The target is a bacterial aldolase: MTTFNDREKGFESKFALDQDQEFRAMARRNKLLGLWAAEKMGLSADSSEEYAKAVVRADFEQPGEEDVFRKIAGDFKGSGLTVSEGEIRSKMDELASMARDQVRAGE

The starting binder is an antibody Fv: VH: QVQLVQSGAEVKKPGSSVKVSCKASGGIFSRYGYHWVRQAPGQGLEWMGGISLLLGLTDYNQRFKGRVTITADESTSTAYMELSSLRSEDTAVYYCAREILKPGQLGLLDYWGQGTLVTVSS VL: DIVMTQTPLSLSVTPGQPASISCRSSQSLLAKNGKQKLHWYLQKPGQSPQLLIYFASNRFSGVPDRFSGSGSGTDFTLKISRVEAEDVGVYYCMQALDPPYTFGQGTKLEIK

Predicted complex (target, then binder):
Amino acid sequence: MTTFNDREKGFESKFALDQDQEFRAMARRNKLLGLWAAEKMGLSADSSEEYAKAVVRADFEQPGEEDVFRKIAGDFKGSGLTVSEGEIRSKMDELASMARDQVRAGE
Amino acid sequence: QVQLVQSGAEVKKPGSSVKVSCKASGGIFSRYGYHWVRQAPGQGLEWMGGISLLLGLTDYNQRFKGRVTITADESTSTAYMELSSLRSEDTAVYYCAREILKPGQLGLLDYWGQGTLVTVSS
Amino acid sequence: DIVMTQTPLSLSVTPGQPASISCRSSQSLLAKNGKQKLHWYLQKPGQSPQLLIYFASNRFSGVPDRFSGSGSGTDFTLKISRVEAEDVGVYYCMQALDPPYTFGQGTKLEIK
């Protein structure tokens, strides 16, 4: 019988040490999302990088899935794009999963 | 406690580069951002840029037109600022400052290094 | 770039008297999270800047309670209720809403 402490350490070590990785994953998702949105809006390479940084900063300042969605949707509308809410939310979920995988892999 | 120790004063010729170091102690290095602010003689404070390893961000003041490079080495707990193509106008004290990386608190510079005088003269 | 304007640029105060420094920004510093992204720093003679007030009104650790900050949007004030000799130096406001982060020109406080 494994001791309670040994078993708890194993599970906690596997998942708990990555609290910093969760911050890194959220920042990575927002960078990827910002780059995707910038491409949709036709921004230059330099402007795309600055836009992606702005998305990372905005979400860190006020965390929340809805605030990120509204920023992206609002910027699309301001650019004259018609991108459905469903497409934006689907991309956010896809990139969140991808970002977690990338951070776990060491990027 | 919290301490930011910068490298010593430098005298440089126009057209050369300088790299200033900032060694941090009193916390987990990667959980803070590190920013560089300079002060020309008799002048105010000018933000140059900053790095946040946790967020994967490096930001620069466009005024320096790509002459500044900010890096950090987690293994030595040291941030660096390199300024290239030096001009006499770059004569200043260069400060590093620590940024608290908490939601809603970006840009809050709580502790500053002692400053590094860089003199650019022929 | 957000322009930060301080008034006065120089202030000479009799010890024990109050002092007031104004900082005005070219646009609102109110973030979406409700915080005023405005900080105050003091640079004593021969020293590095040190944080006094963050988010317009919060005193940093170790800062005496004779220092207070107020204001919102574009207009901010730093007050010292009774100036002491150790308060001499240059006071800077800084906006932290959007990079590039910018400072006011500074206000030099001297004792008469």

Residues are numbered sequentially along each chain. Binder residues are marked heavy or light, and all others belong to the target. Every structure and outcome here is a computed view of the interface, not a laboratory measurement.

The site is mostly helical, with Q62 and P63 in an adjoining loop. Nonpolar F23, A27, V56 and F60 lie among acidic D20, E50 and E61 and basic R24, K53 and R57. Each variant is built on and compared with the reference, the best design so far, which is initially the starting Fv.

With light K37F, in CDR-L1, predicted affinity falls sharply. The lysine forms a salt bridge with E61, which phenylalanine cannot do, and the variant has no reliably modelled binding position. The likely inference is that E61 needs a positive partner here.

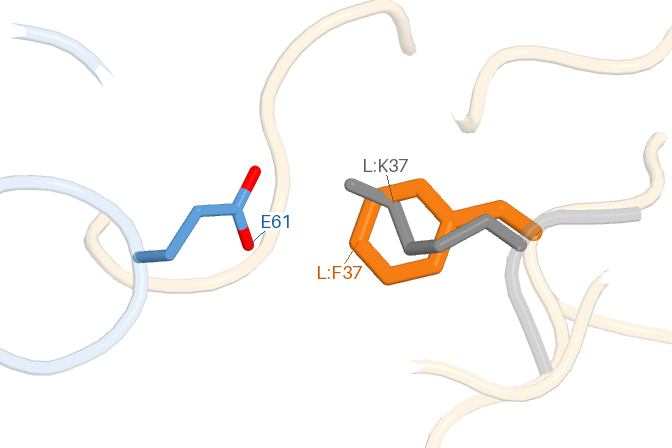
Light K37F is shown beside E61, with the old side chain gray, the new one orange and the target blue. Here and below, any dashes link polar atoms that lie close in one sampled model; the text counts only contacts that most of the models share.

Heavy R31K, in CDR-H1, is predicted to match the reference. Lysine keeps the positive charge and the salt bridge with D20. Elsewhere, heavy D59 loses its bridge to K53, and heavy G104 and heavy Q105 lose backbone hydrogen bonds to E61, at no evident cost. A tie leaves the reference unchanged.

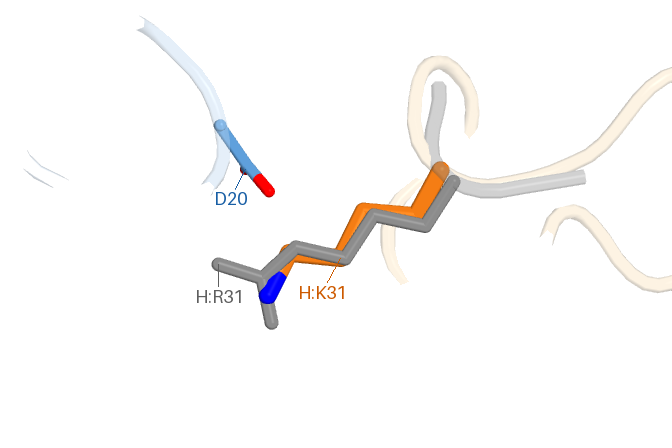
Heavy R31K is shown beside D20.

Heavy P103Y, in CDR-H3, appears neutral for modelled binding. Proline rests against F60 and P63, and the larger tyrosine also reaches F23, M26 and Q62. However, heavy G104, heavy Q105 and heavy L106 lose backbone hydrogen bonds to E61. Wider packing may be offset by a less well seated loop, and proline stays.

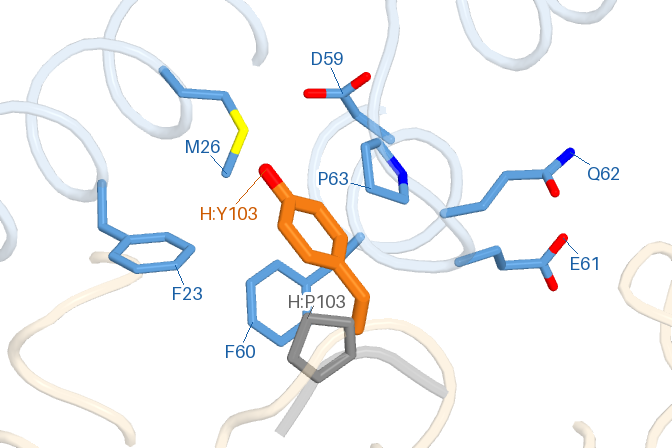
Heavy P103Y is shown among target residues including F23, M26, F60, Q62 and P63.

The heavy R31T variant's computed affinity sinks far below that of the reference. Threonine is short and uncharged, so it cannot replace the salt bridge to D20, and no dependable complex emerges. Since lysine is tolerated, this position seems to need a positive charge on a long side chain.

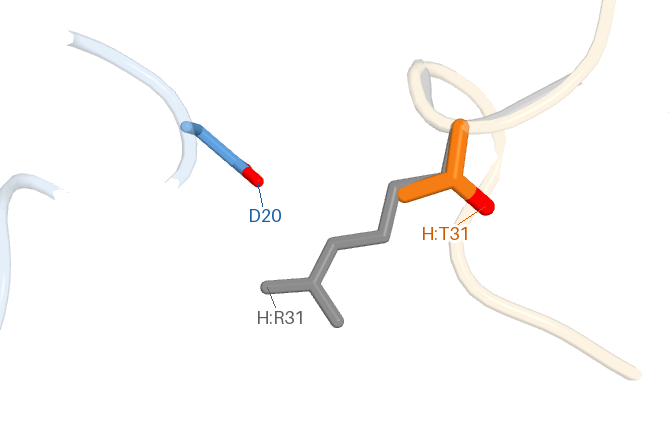
Heavy R31T is laid onto the earlier design's pose, beside D20.

When heavy D59E in CDR-H2, heavy P103K in CDR-H3 and light Y101E in CDR-L3 are combined, affinity is expected to decrease. Heavy E59 keeps the salt bridge to R57 and escapes the like charge of E50, but loses K53. Heavy K103 retains F60 but not P63, and light position 101 makes no lasting contact in either form. Heavy L101 gains packing against F60, while CDR-H3 loses backbone hydrogen bonds to E61. No single edit can be blamed, and none is kept.

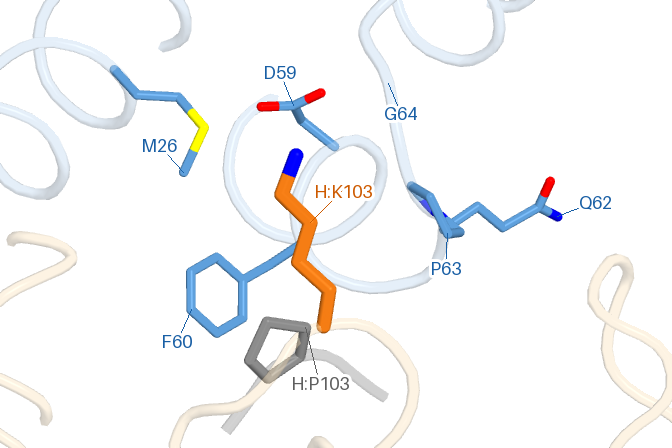
Heavy P103K is shown among target residues including M26, F60, Q62 and P63.

Heavy L57W, in CDR-H2, stands level with the reference in the prediction. Leucine lies against K53 and V56, and tryptophan extends that contact to R57. Heavy R31 gains packing against D20, while heavy G104 and heavy Q105 lose backbone hydrogen bonds to E61. There seems to be room for a large ring but no net reward, so leucine remains.

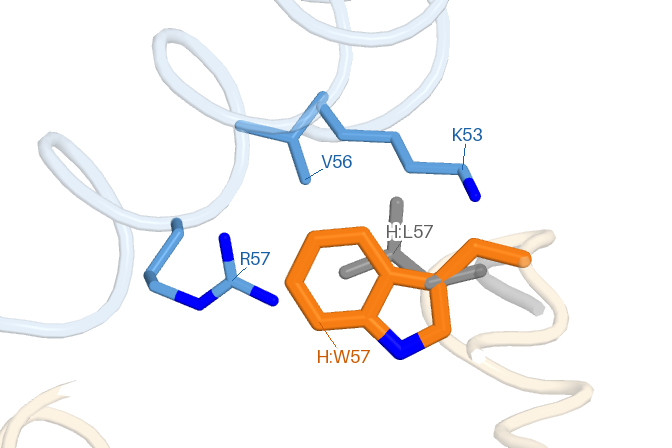
Heavy L57W is shown with K53, V56 and R57.

Heavy T58I, in CDR-H2, appears to boost modelled binding greatly. Both residues hydrogen-bond to K53 through the backbone. Elsewhere, heavy R31 gains packing against D20 and heavy G104 loses a backbone hydrogen bond to E61. These small shifts do not explain so large a gain, although replacing a hydroxyl with hydrocarbon could alter how the loop is supported. This variant becomes the reference.

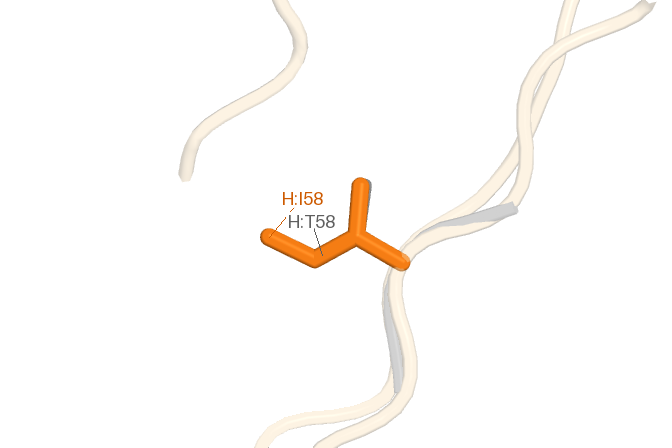
Heavy T58I is shown with no target residue near enough to draw.

The variant combining heavy L57Q, heavy L106R in CDR-H3 and light N33S in CDR-L1 falls far below the reference in predicted affinity. In the reference, heavy L57 meets K53 and V56, heavy L106 lies against R57, F60 and E61, and light N33 hydrogen-bonds to the E61 backbone. The variant cannot be placed with confidence. Lost nonpolar packing and a positive charge near R57 are plausible causes, but the edits cannot be judged separately, and all are dropped.

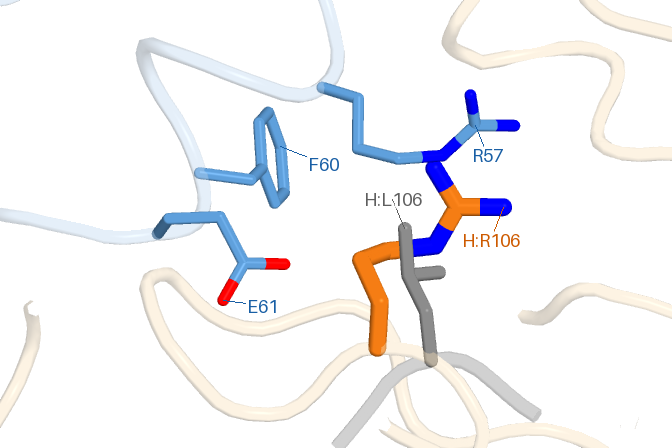
Heavy L106R is shown with R57, F60 and E61.

With heavy L101M, in CDR-H3, affinity is expected to decrease. Leucine only grazes F60, whereas flexible methionine packs against it. Heavy L55 also gains contact with V56, but heavy L54 loses R24. A closer fit in one place may disturb the fit in another, and leucine is retained.

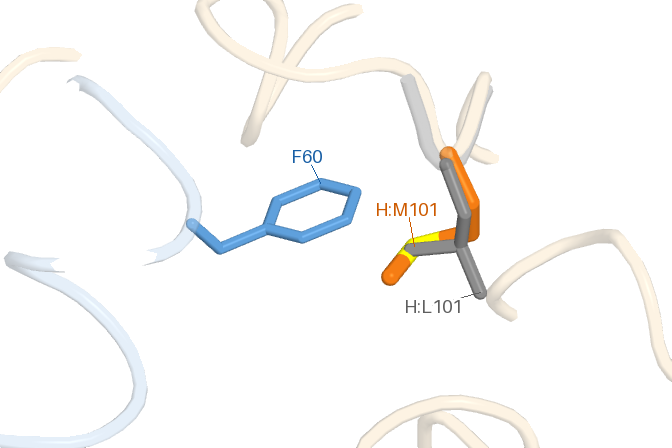
Heavy L101M is shown beside F60.

Heavy L55R, in CDR-H2, is predicted to underperform the reference by a wide margin. Leucine covers A27 and F60, and with arginine there is no trustworthy binding arrangement. This nonpolar patch probably offers nothing to compensate for burying a charge.

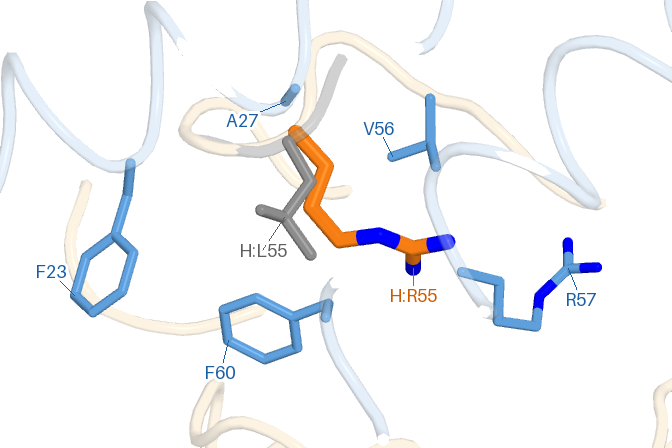
Heavy L55R is laid onto the earlier design's pose, with F23, A27, V56, R57 and F60.

Heavy L106H appears to compromise computed binding severely. Histidine preserves leucine's contacts with R57, F60 and E61, including the backbone hydrogen bond. Yet heavy P103 loses its packing against F23 and F60, and heavy Q105 its backbone hydrogen bond to E61. The flat, more polar ring may occupy the same spot while unseating the rest of the loop, and it is not kept.

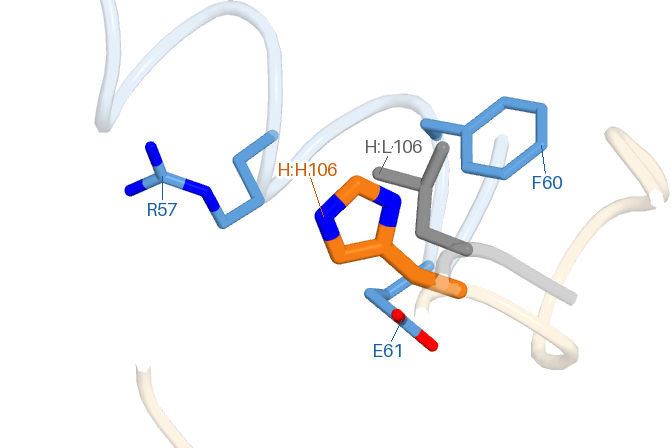
Heavy L106H is shown with R57, F60 and E61.

The heavy L101D variant's predicted affinity drops far below that of the reference. Although leucine only brushes F60, aspartate leaves the complex without a reliable pose. A carboxylate is costly to strip of water, which may matter beside this aromatic ring. Since methionine also fares worse, leucine's shape may count along with its nonpolar character.

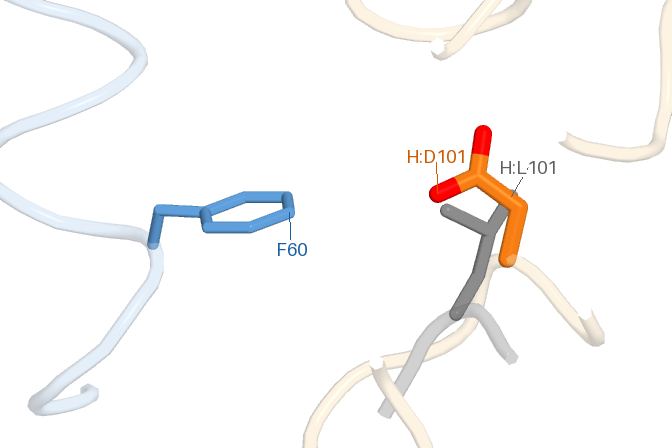
Heavy L101D is shown beside F60.

With heavy K102R, in CDR-H3, affinity is expected to increase. Lysine and arginine are both positive, and each makes only glancing contact with F60, so the contacts do not account for the gain. The edit joins heavy T58I in the new reference.

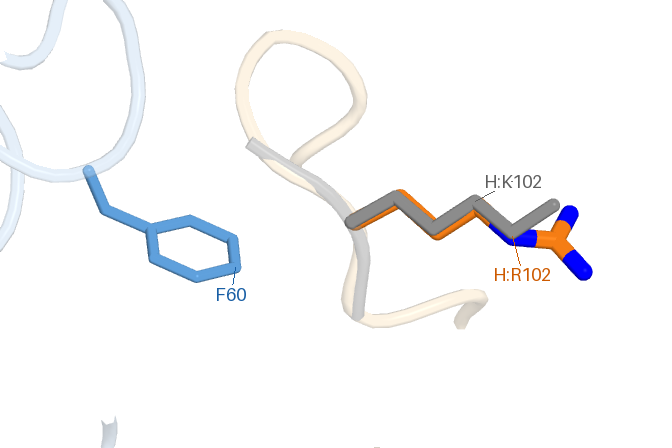
Heavy K102R is shown beside F60.

Heavy Q105Y, in CDR-H3, is computed to match the reference. Glutamine now scarcely meets E61, whereas tyrosine hydrogen-bonds to it through the backbone. Heavy G104 also switches its backbone bonding from F60 to E61. The loop seems to have comparably good ways of sitting here, and glutamine stays.

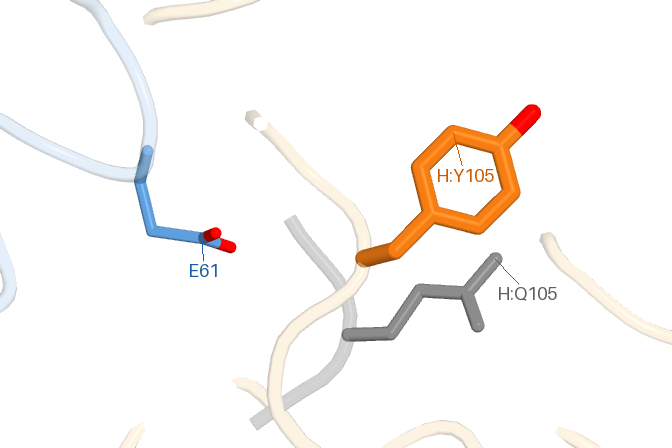
Heavy Q105Y is shown beside E61.

Together, heavy S30R in CDR-H1, heavy S52I in CDR-H2 and light P99L in CDR-L3 appear to improve modelled binding. Heavy position 30 trades a hydrogen bond to R24 for packing and a salt bridge with D20, despite bringing a like charge near R24. Heavy position 52 has no persistent target contact before or after, and light L99 rests against R57 as proline does. The new salt bridge is an attractive explanation, but no variant isolates it. All three edits enter the reference.

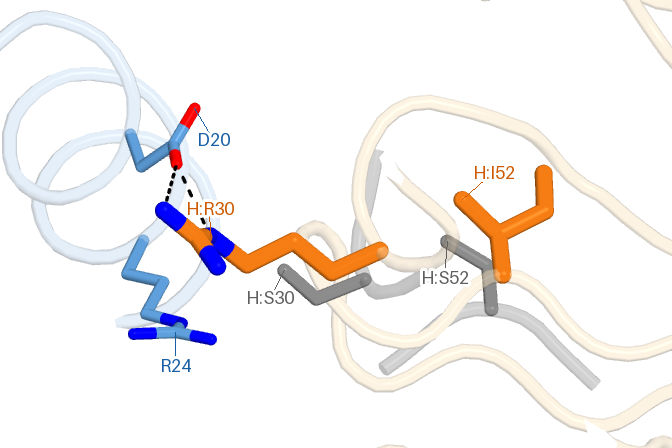
Heavy S30R and heavy S52I are shown with D20 and R24.

The heavy L54S variant, edited in CDR-H2, sinks below the reference in predicted affinity. Leucine spans D20, F23 and R24, while serine keeps F23 and hydrogen-bonds to D20. Heavy R31 loses its salt bridge with D20 and heavy P103 its contact with P63, and backbone bonding to E61 passes from heavy L106 to heavy Q105. The new polar contact apparently cannot repay these losses, so leucine stays.

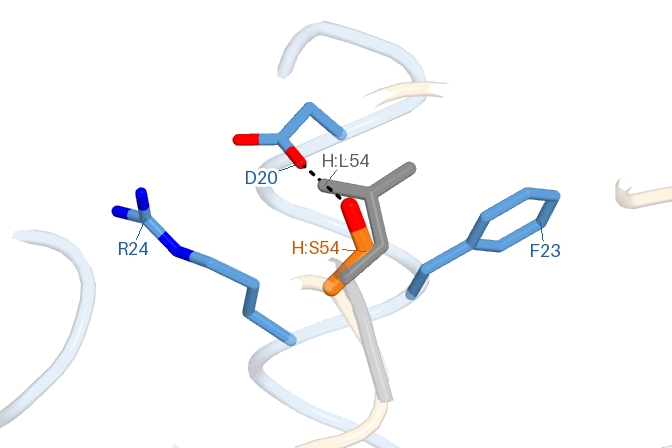
Heavy L54S is shown with D20, F23 and R24.

The best design carries heavy S30R, heavy S52I, heavy T58I, heavy K102R and light P99L. Its interface is confidently modelled, and it is predicted to bind far better than the starting Fv.

Its sequence is: VH: QVQLVQSGAEVKKPGSSVKVSCKASGGIFRRYGYHWVRQAPGQGLEWMGGIILLLGLIDYNQRFKGRVTITADESTSTAYMELSSLRSEDTAVYYCAREILRPGQLGLLDYWGQGTLVTVSS VL: DIVMTQTPLSLSVTPGQPASISCRSSQSLLAKNGKQKLHWYLQKPGQSPQLLIYFASNRFSGVPDRFSGSGSGTDFTLKISRVEAEDVGVYYCMQALDLPYTFGQGTKLEIK

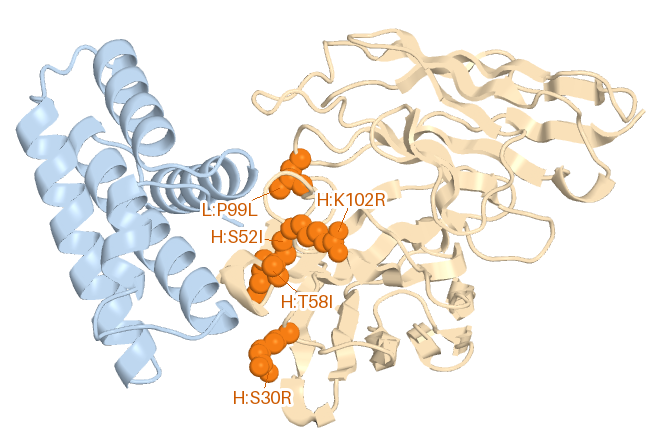
The whole final complex shows the target in pale blue, the binder in pale orange and the side chains that differ from the start as orange spheres.

Against this target, the predictions favor a nonpolar core flanked by complementary charges. Leucine suits heavy 54 against F23 and R24, heavy 55 against A27 and F60, and heavy 101 and heavy 106 around F60. Heavy 57 and heavy 103 tolerate aromatic rings without benefit. Around this core, the favored design offers D20 long positive side chains at heavy 30 and heavy 31, pairs E61 with light K37, and pairs K53 and R57 with heavy D59. The CDR-H3 backbone and light N33 add hydrogen bonds along the stretch from F60 to Q62.

The predictions also favor isoleucine at heavy 58 and arginine at heavy 102, for reasons the contacts leave open, and they support heavy R30, heavy I52 and light L99 only as a set. They argue against removing the charge at heavy 31 or light 37, placing polar or charged side chains in the leucine core, and assuming that an added contact is a gain before checking what shifts elsewhere.